The surface covered by the binder was a largely helical patch on an anti-sigma factor antagonist from Gemmobacter, where hydrophobic side chains lay among polar and charged ones. The binder was a nanobody, altered one swap at a time, with each step compared against the current lead. All structures and binding effects described here were computed, and only experiments could confirm them.

Target sequence: MHFATHILNGITFVTPDAARLDASTAPALREMLVGCLDAGAQSVVLDLTGVTFLDSSALGALIAAAKRAGRNGPFAVCGVQPAVARLFALTHMDRVFTVHPSKAEALARSTA

Starting nanobody: EVQLVESGGGLVQAGGSLRLSCVASGITISDDFLAWYRQPPGNERDWVATILDDFTDYADSVKGRFTVSRDNAKNTLYLQMNSLEPEDTATYYCWDMDYNIWGQGTLVTVSS

Predicted starting complex, target first:
Amino acid sequence: MHFATHILNGITFVTPDAARLDASTAPALREMLVGCLDAGAQSVVLDLTGVTFLDSSALGALIAAAKRAGRNGPFAVCGVQPAVARLFALTHMDRVFTVHPSKAEALARSTA
Amino acid sequence: EVQLVESGGGLVQAGGSLRLSCVASGITISDDFLAWYRQPPGNERDWVATILDDFTDYADSVKGRFTVSRDNAKNTLYLQMNSLEPEDTATYYCWDMDYNIWGQGTLVTVSS
Repeated sequence: MHFATHILNGITFVTPDAARLDASTAPALREMLVGCLDAGAQSVVLDLTGVTFLDSSALGALIAAAKRAGRNGPFAVCGVQPAVARLFALTHMDRVFTVHPSKAEALARSTA
Repeated sequence: EVQLVESGGGLVQAGGSLRLSCVASGITISDDFLAWYRQPPGNERDWVATILDDFTDYADSVKGRFTVSRDNAKNTLYLQMNSLEPEDTATYYCWDMDYNIWGQGTLVTVSS
């Protein structure tokens, strides 16, 4: 599992190279996200544009990143596909981390 | 056969306490994202509480009064409900995200 990283306007965008985030990828995902925050990234956004599936292991990784960042802290997700958006709604993940519809929205919100 | 069965509901006076149980069979729930929902009479099903590993979260209306927990040895999810109010009257359901299954519900009636 590999991640593309791209810094734009002080935001570290992390993009998984897989469509599926599950138990096989969750440890690497957690390490990448928490590692960015530990290294002092001012804002970390996970770009889920290519992701069509998440399970509870992947959610655990996102929750760990959000916990490390603090509530309303510098961790968010963007580009959420319909299936994942429904999952986030059912699990109330908007209470845990910020969800942006797109990368453009994430950029707009971070400069405000 | 995979199944969640809630129990522990009943009639209780305002200010009282109840403990709900949700017993899983056919699956092991120890690593799953689990939640309690409730449906007040004539209303939509509302989220109550969530547990995944050591992460818990609660709806604002129940925070400080309700506690979600699980006993992995008994394959059981619990909801301890204290300081019950008439507004807590509802059918309570447990949900396992990973299997996307619901229990049949247990009725809680809180009288003034």

Residues were numbered sequentially along each chain, without an antibody numbering scheme. In the starting model, the nanobody's F33 in CDR1, L52 and F55 in CDR2, and W95 and M97 in CDR3 lay against the patch, joined by framework residues Y37 and W47. Its D57, Y58 and D60 made polar contacts with target R95, and its D98 met target S56.

The first step, D98N in CDR3, was predicted to be harmful. The aspartate had rested against target S56 and hydrogen-bonded to both its backbone and its side chain, whereas asparagine kept only the side-chain bond. A neutral amide has one accepting oxygen where a carboxylate has two, which may explain the loss.

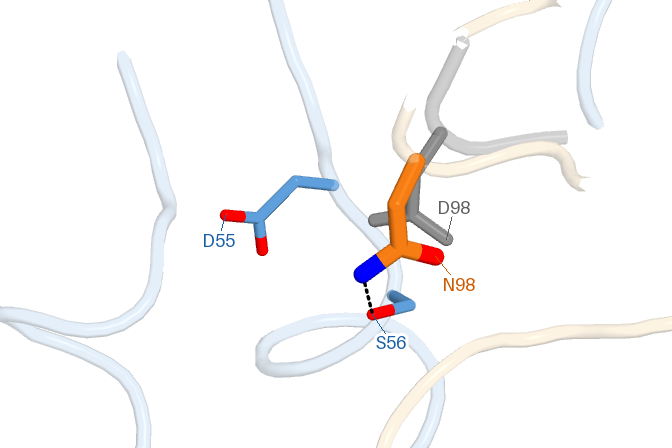
D98N beside target D55 and S56, with the old side chain in gray, the new one in orange and target residues in blue. Here and below, any dashes link polar atoms that lie close in one sampled model; the text follows the consensus of the predictions, so the two can differ.

In CDR2, D57W was predicted to be very harmful. Tryptophan gave up a salt bridge with target R95 to lie against I63, M93, R95 and V96 and hydrogen-bond to the T91 backbone. Elsewhere, binder Y58 lost its bond to R95, binder W95 its contact with T91, and binder D98 its bond to the S56 backbone. The bulky ring apparently disturbed more than it added.

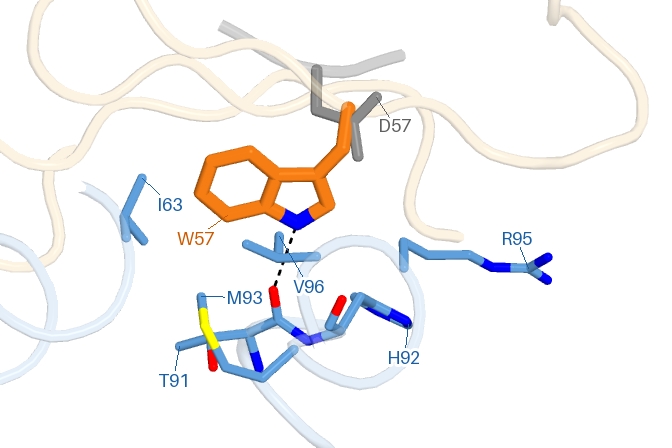
D57W among target I63, T91, H92, M93, R95 and V96.

The swap L52Y, in the same loop, was predicted to do severe harm. Leucine had contacted target L59, but with tyrosine the nanobody could not be placed reliably on the target. The longer, more polar ring may not have fitted there, although no dependable structure was available to show this.

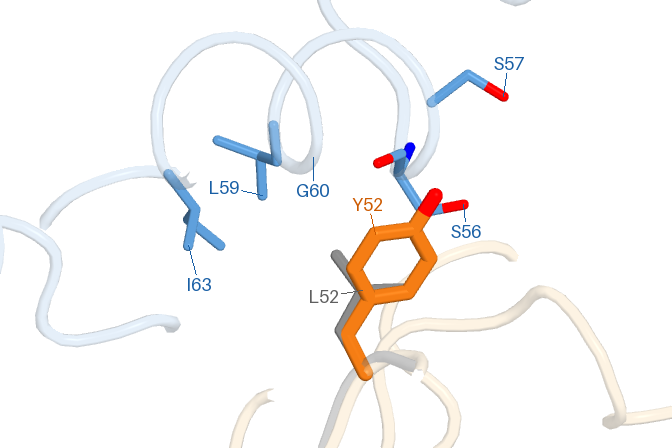
L52Y laid onto the earlier design's pose, with target S56, S57, L59, G60 and I63.

D57E kept the charge while adding one methylene group, and it was predicted to be very harmful. The salt bridge to target R95 dwindled to a glancing contact, binder K63 came near that like-charged arginine, and binder D98 lost its bond to the target S56 backbone. The pairing with R95 thus seemed to depend on side-chain length as well as charge.

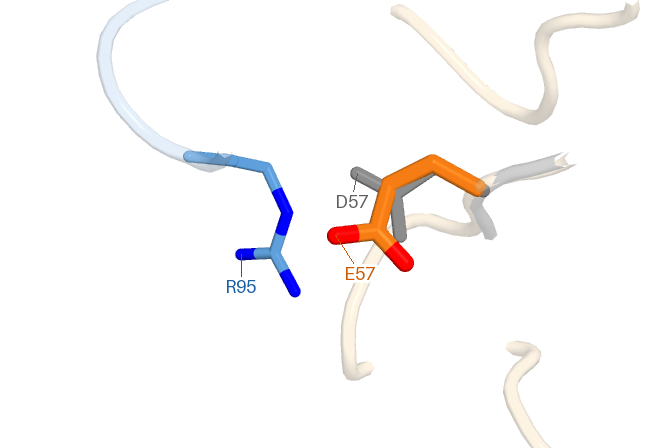
D57E beside target R95.

For F33S in CDR1, the predicted effect was severely harmful. Phenylalanine had lain against target L59, T91 and M93, and the serine variant yielded no trustworthy arrangement of the complex. A small hydroxyl side chain probably could not cover this mostly nonpolar spot.

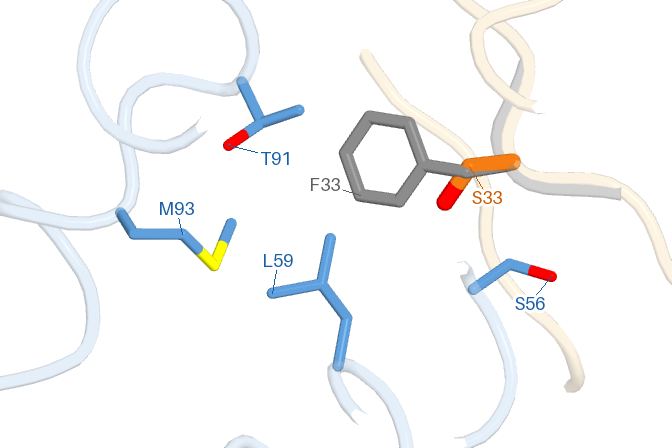
F33S laid onto the earlier design's pose, with target S56, L59, T91 and M93.

The neighbouring swap D32H was predicted to be helpful, and this variant became the current lead. Aspartate and histidine both only grazed target S56, so direct contacts did not explain the gain. One possibility was that shedding a negative charge suited a surface that carried the target's acidic D55.

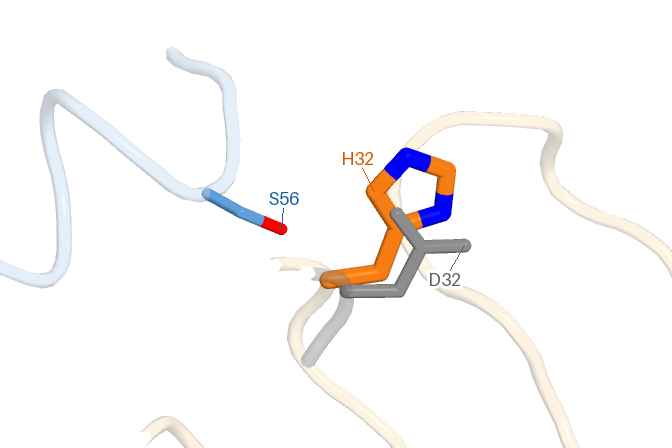
D32H beside target S56.

With H32 in place, M97L in CDR3 was predicted to be harmless, though it brought no gain and was not kept. Methionine had touched target D55, S56, L59, L87 and T91, while leucine reached only D55 and L87. New contacts elsewhere may have compensated: binder F33 met target S56, binder Y37 settled against target L90, and binder D54 formed a salt bridge with target K67.

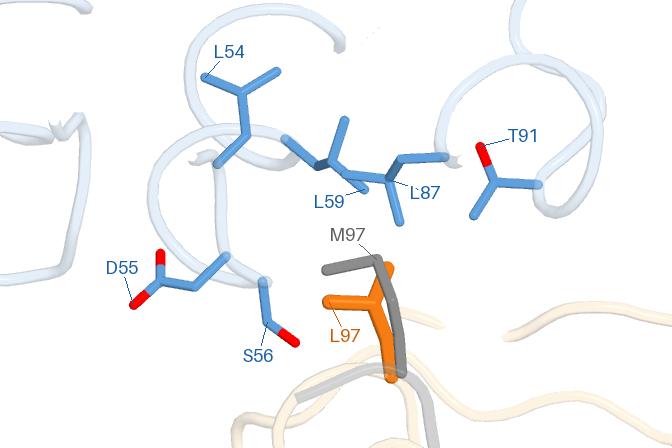
M97L among target L54, D55, S56, L59, L87 and T91.

D98N was then tried on the lead carrying H32, where it was predicted to be very harmful. Aspartate had held target S56 through two hydrogen bonds, and this time the asparagine variant had no reliable placement at all. The amide again seemed a poor substitute for the carboxylate, but the contacts did not reveal why the penalty was larger.

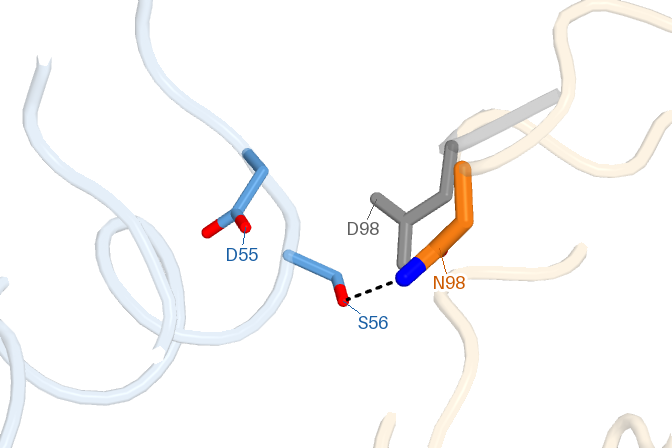
D98N beside target D55 and S56.

The next step, F33H, was predicted to cause great harm. In the current lead, F33 made a backbone hydrogen bond to target S56 and pressed its ring against L59, T91 and M93. With histidine, the position of the nanobody became uncertain. An aromatic ring alone appeared insufficient, perhaps because imidazole is smaller and more polar than phenyl.

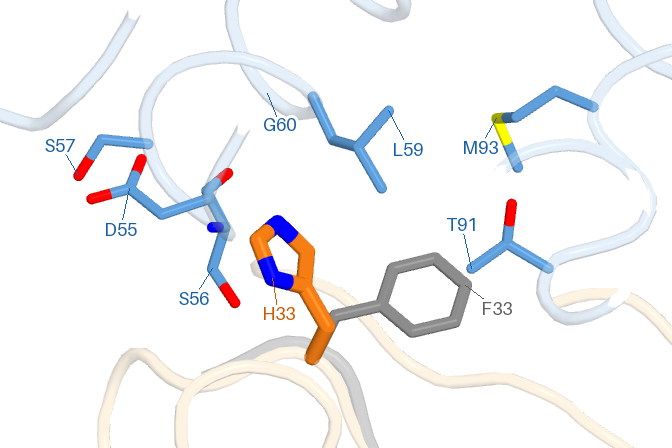
F33H laid onto the earlier design's pose, with target residues including S56, L59, T91 and M93.

Y58S in CDR2 came out as harmless in the prediction, leaving the lead unchanged. This position bonded to target R95 through its own backbone, and serine preserved that bond, which probably explained why the ring was dispensable. A salt bridge also appeared between binder D54 and target K67.

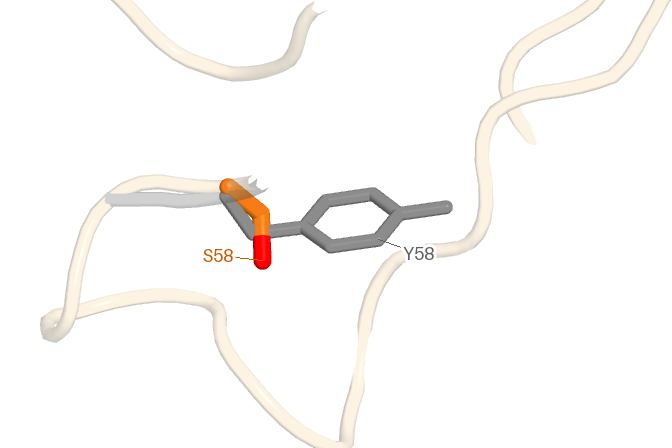
Y58S, with no target residue close enough to be drawn.

Enlarging the CDR1 ring through F33W was predicted to be very harmful. The nanobody shifted on the target, and tryptophan only brushed target T91 and M93, without phenylalanine's contact with L59 or its backbone bond to S56. Together with the serine and histidine variants, this suggested a site that needed a nonpolar side chain of about phenylalanine's size.

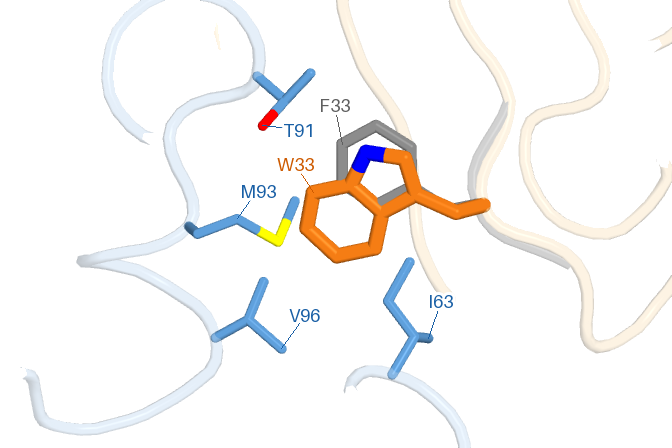
F33W with the old binder laid onto the new pose, showing target I63, T91, M93 and V96.

At the CDR3 aspartate, D98F was predicted to be severely harmful. The lead had been hydrogen-bonded twice to target S56, whereas the variant gave no credible binding geometry. A phenyl ring has no groups to make those bonds, and its bulk was probably ill suited to this polar spot.

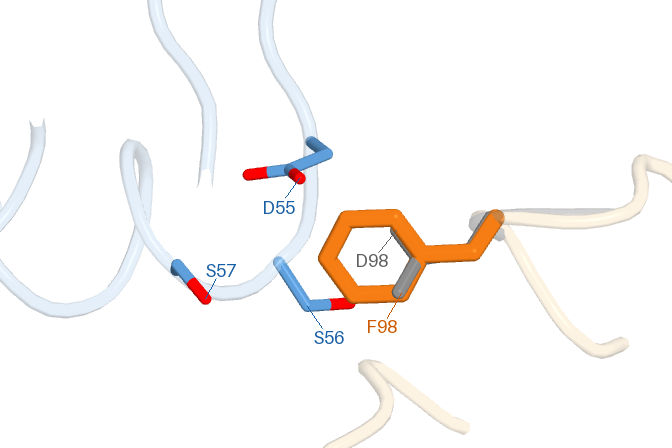
D98F laid onto the earlier design's pose, with target D55, S56 and S57.

The CDR1 swap D31G was predicted to be helpful and was carried forward with D32H in the current lead. Neither aspartate nor glycine made more than marginal contact with target S56. Binder Y37 gained packing against target L90, while binder L52 lost its contact with target L59 and binder M97 its contact with target T91. These changes did not clearly account for the gain, which might have come from a more flexible loop or from less negative charge.

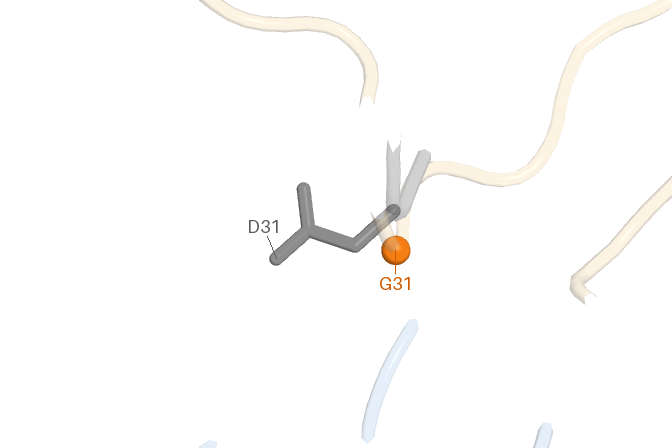
D31G, with no target residue near enough to be shown.

On this new lead, D54E in CDR2 was predicted to be harmless and was not retained. Aspartate had only skimmed target K67, and glutamate found no lasting partner. The salt bridge seen in two earlier variants was absent from the lead, so there was presumably little to lose.

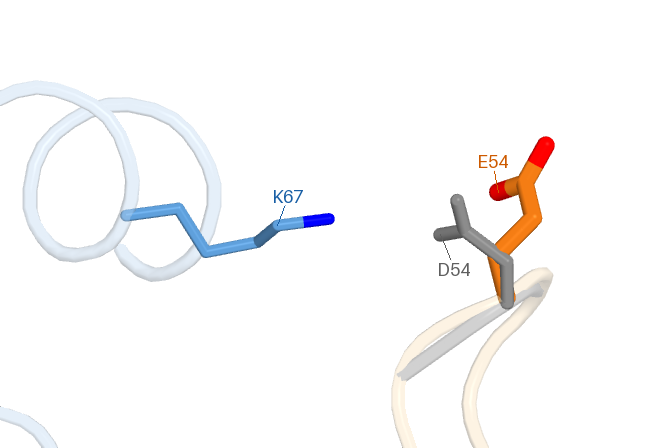
D54E near target K67.

One position along, F55L was predicted to be very harmful. Phenylalanine had spanned target I63 and V96, but leucine reached only I63. Although both side chains are hydrophobic, the longer reach and broad face of the ring seemed necessary to bridge these two helical residues.

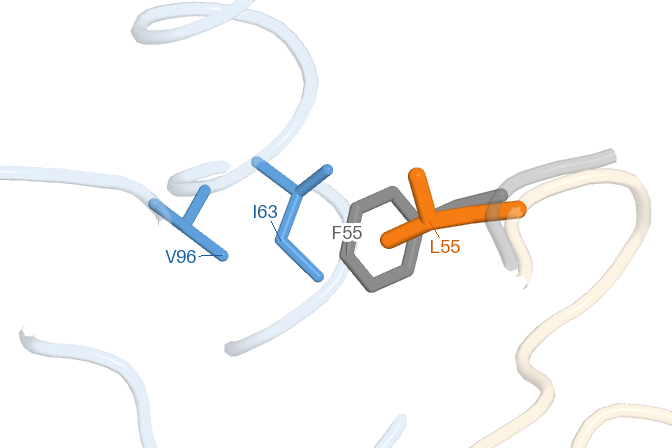
F55L beside target I63 and V96.

The predicted effect of D54W was harmless, and the lead stayed as it was. The faint contact between aspartate and target K67 disappeared, and tryptophan made no consistent contact in its place. Tolerance of both glutamate and a large aromatic group suggested that this position lay outside the working interface.

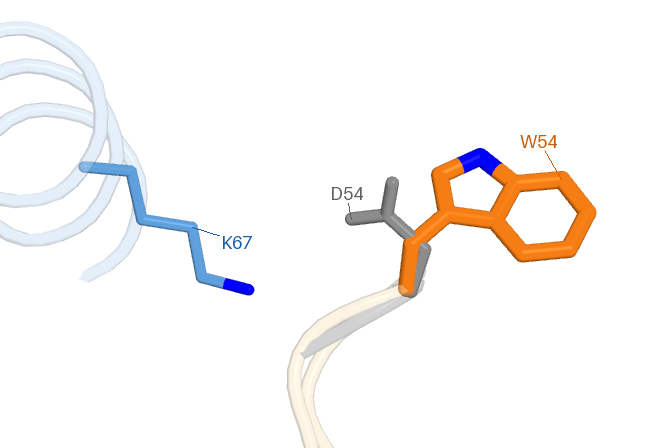
D54W near target K67.

Back in CDR3, D98S was predicted to be highly harmful. Serine kept a hydrogen bond to target S56 but lost aspartate's packing and its bond to the S56 backbone. The swap removed a close approach of like charges with target D55, and binder L52 regained contact with target L59, yet neither change appeared to make up for the loss.

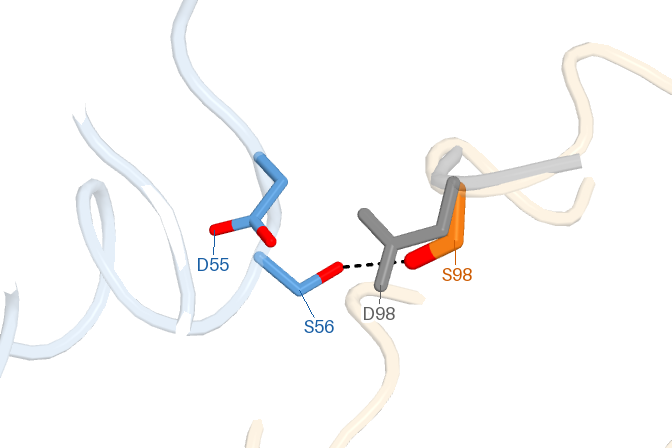
D98S beside target D55 and S56.

The CDR2 swap D57S was predicted to be harmful. Serine made only fleeting contact with target R95, where aspartate had formed a salt bridge. All three replacements at this position lost that bridge. The larger penalties for glutamate and tryptophan, seen on an earlier lead, may have reflected their additional disturbance of other contacts.

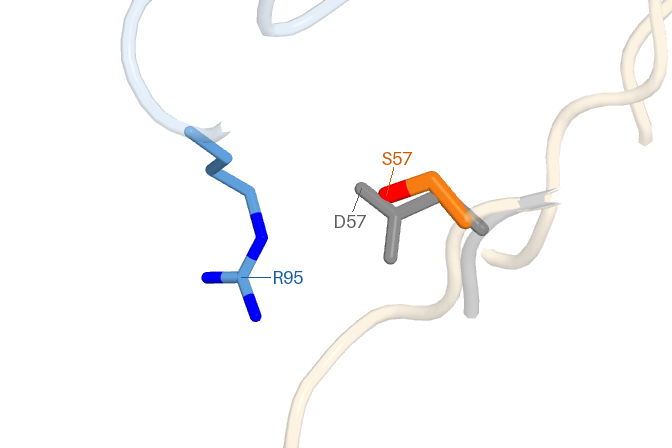
D57S beside target R95.

With D98H, the prediction was of severe harm. Histidine merely grazed target D55 and S56 and made neither of aspartate's hydrogen bonds, although binder L52 again recovered its contact with target L59. As with asparagine, phenylalanine and serine, the likely cause was a failure to engage the backbone and side chain of S56 together.

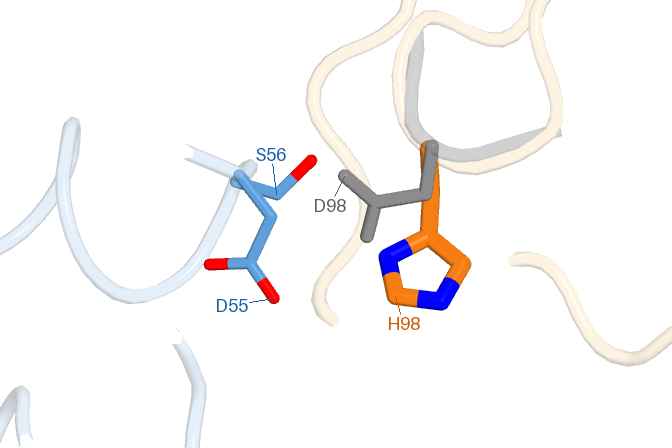
D98H beside target D55 and S56.

The best design overall carried D31G and D32H, and it was predicted to be a far better binder than the starting nanobody.

Final nanobody: EVQLVESGGGLVQAGGSLRLSCVASGITISGHFLAWYRQPPGNERDWVATILDDFTDYADSVKGRFTVSRDNAKNTLYLQMNSLEPEDTATYYCWDMDYNIWGQGTLVTVSS

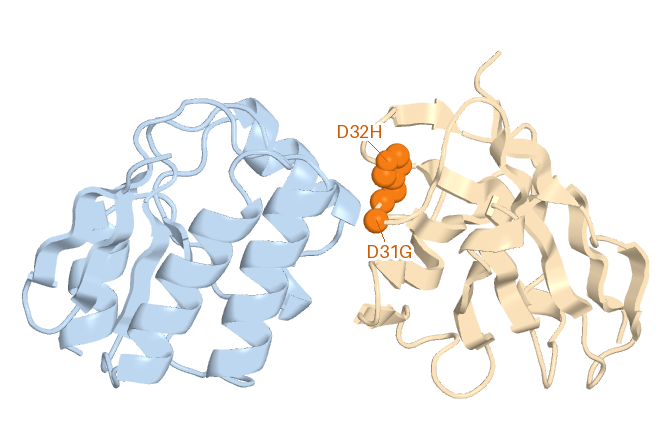
The whole final complex, with the target in pale blue, the binder in pale orange and the side chains that differ from the start as orange spheres.

Taken together, the predictions favored a binder that covered the target's hydrophobic surface with two well-sized rings: F33 against target L59, T91 and M93, and F55 across target I63 and V96. They also favored two short acidic side chains, D57 for its salt bridge to target R95 and D98 for its paired hydrogen bonds to target S56, despite the nearby target D55. In the confidently modelled final interface, binder Y37 and W95 covered target L90, binder W47 and D60 added contacts with target R95, and binder M97 lay across target D55, S56, L59 and L87. Of these supporting residues only M97 was varied, and it tolerated leucine. Binder positions 54 and 58 also accepted the swaps tried.

The changes to avoid, according to the predictions, were altering the size or polarity of either phenylalanine, replacing D57 or D98 even with a close relative, and putting tyrosine at binder position 52. What they favored was keeping those residues intact and placing glycine and histidine, instead of two aspartates, at CDR1 positions 31 and 32 on the edge of the interface.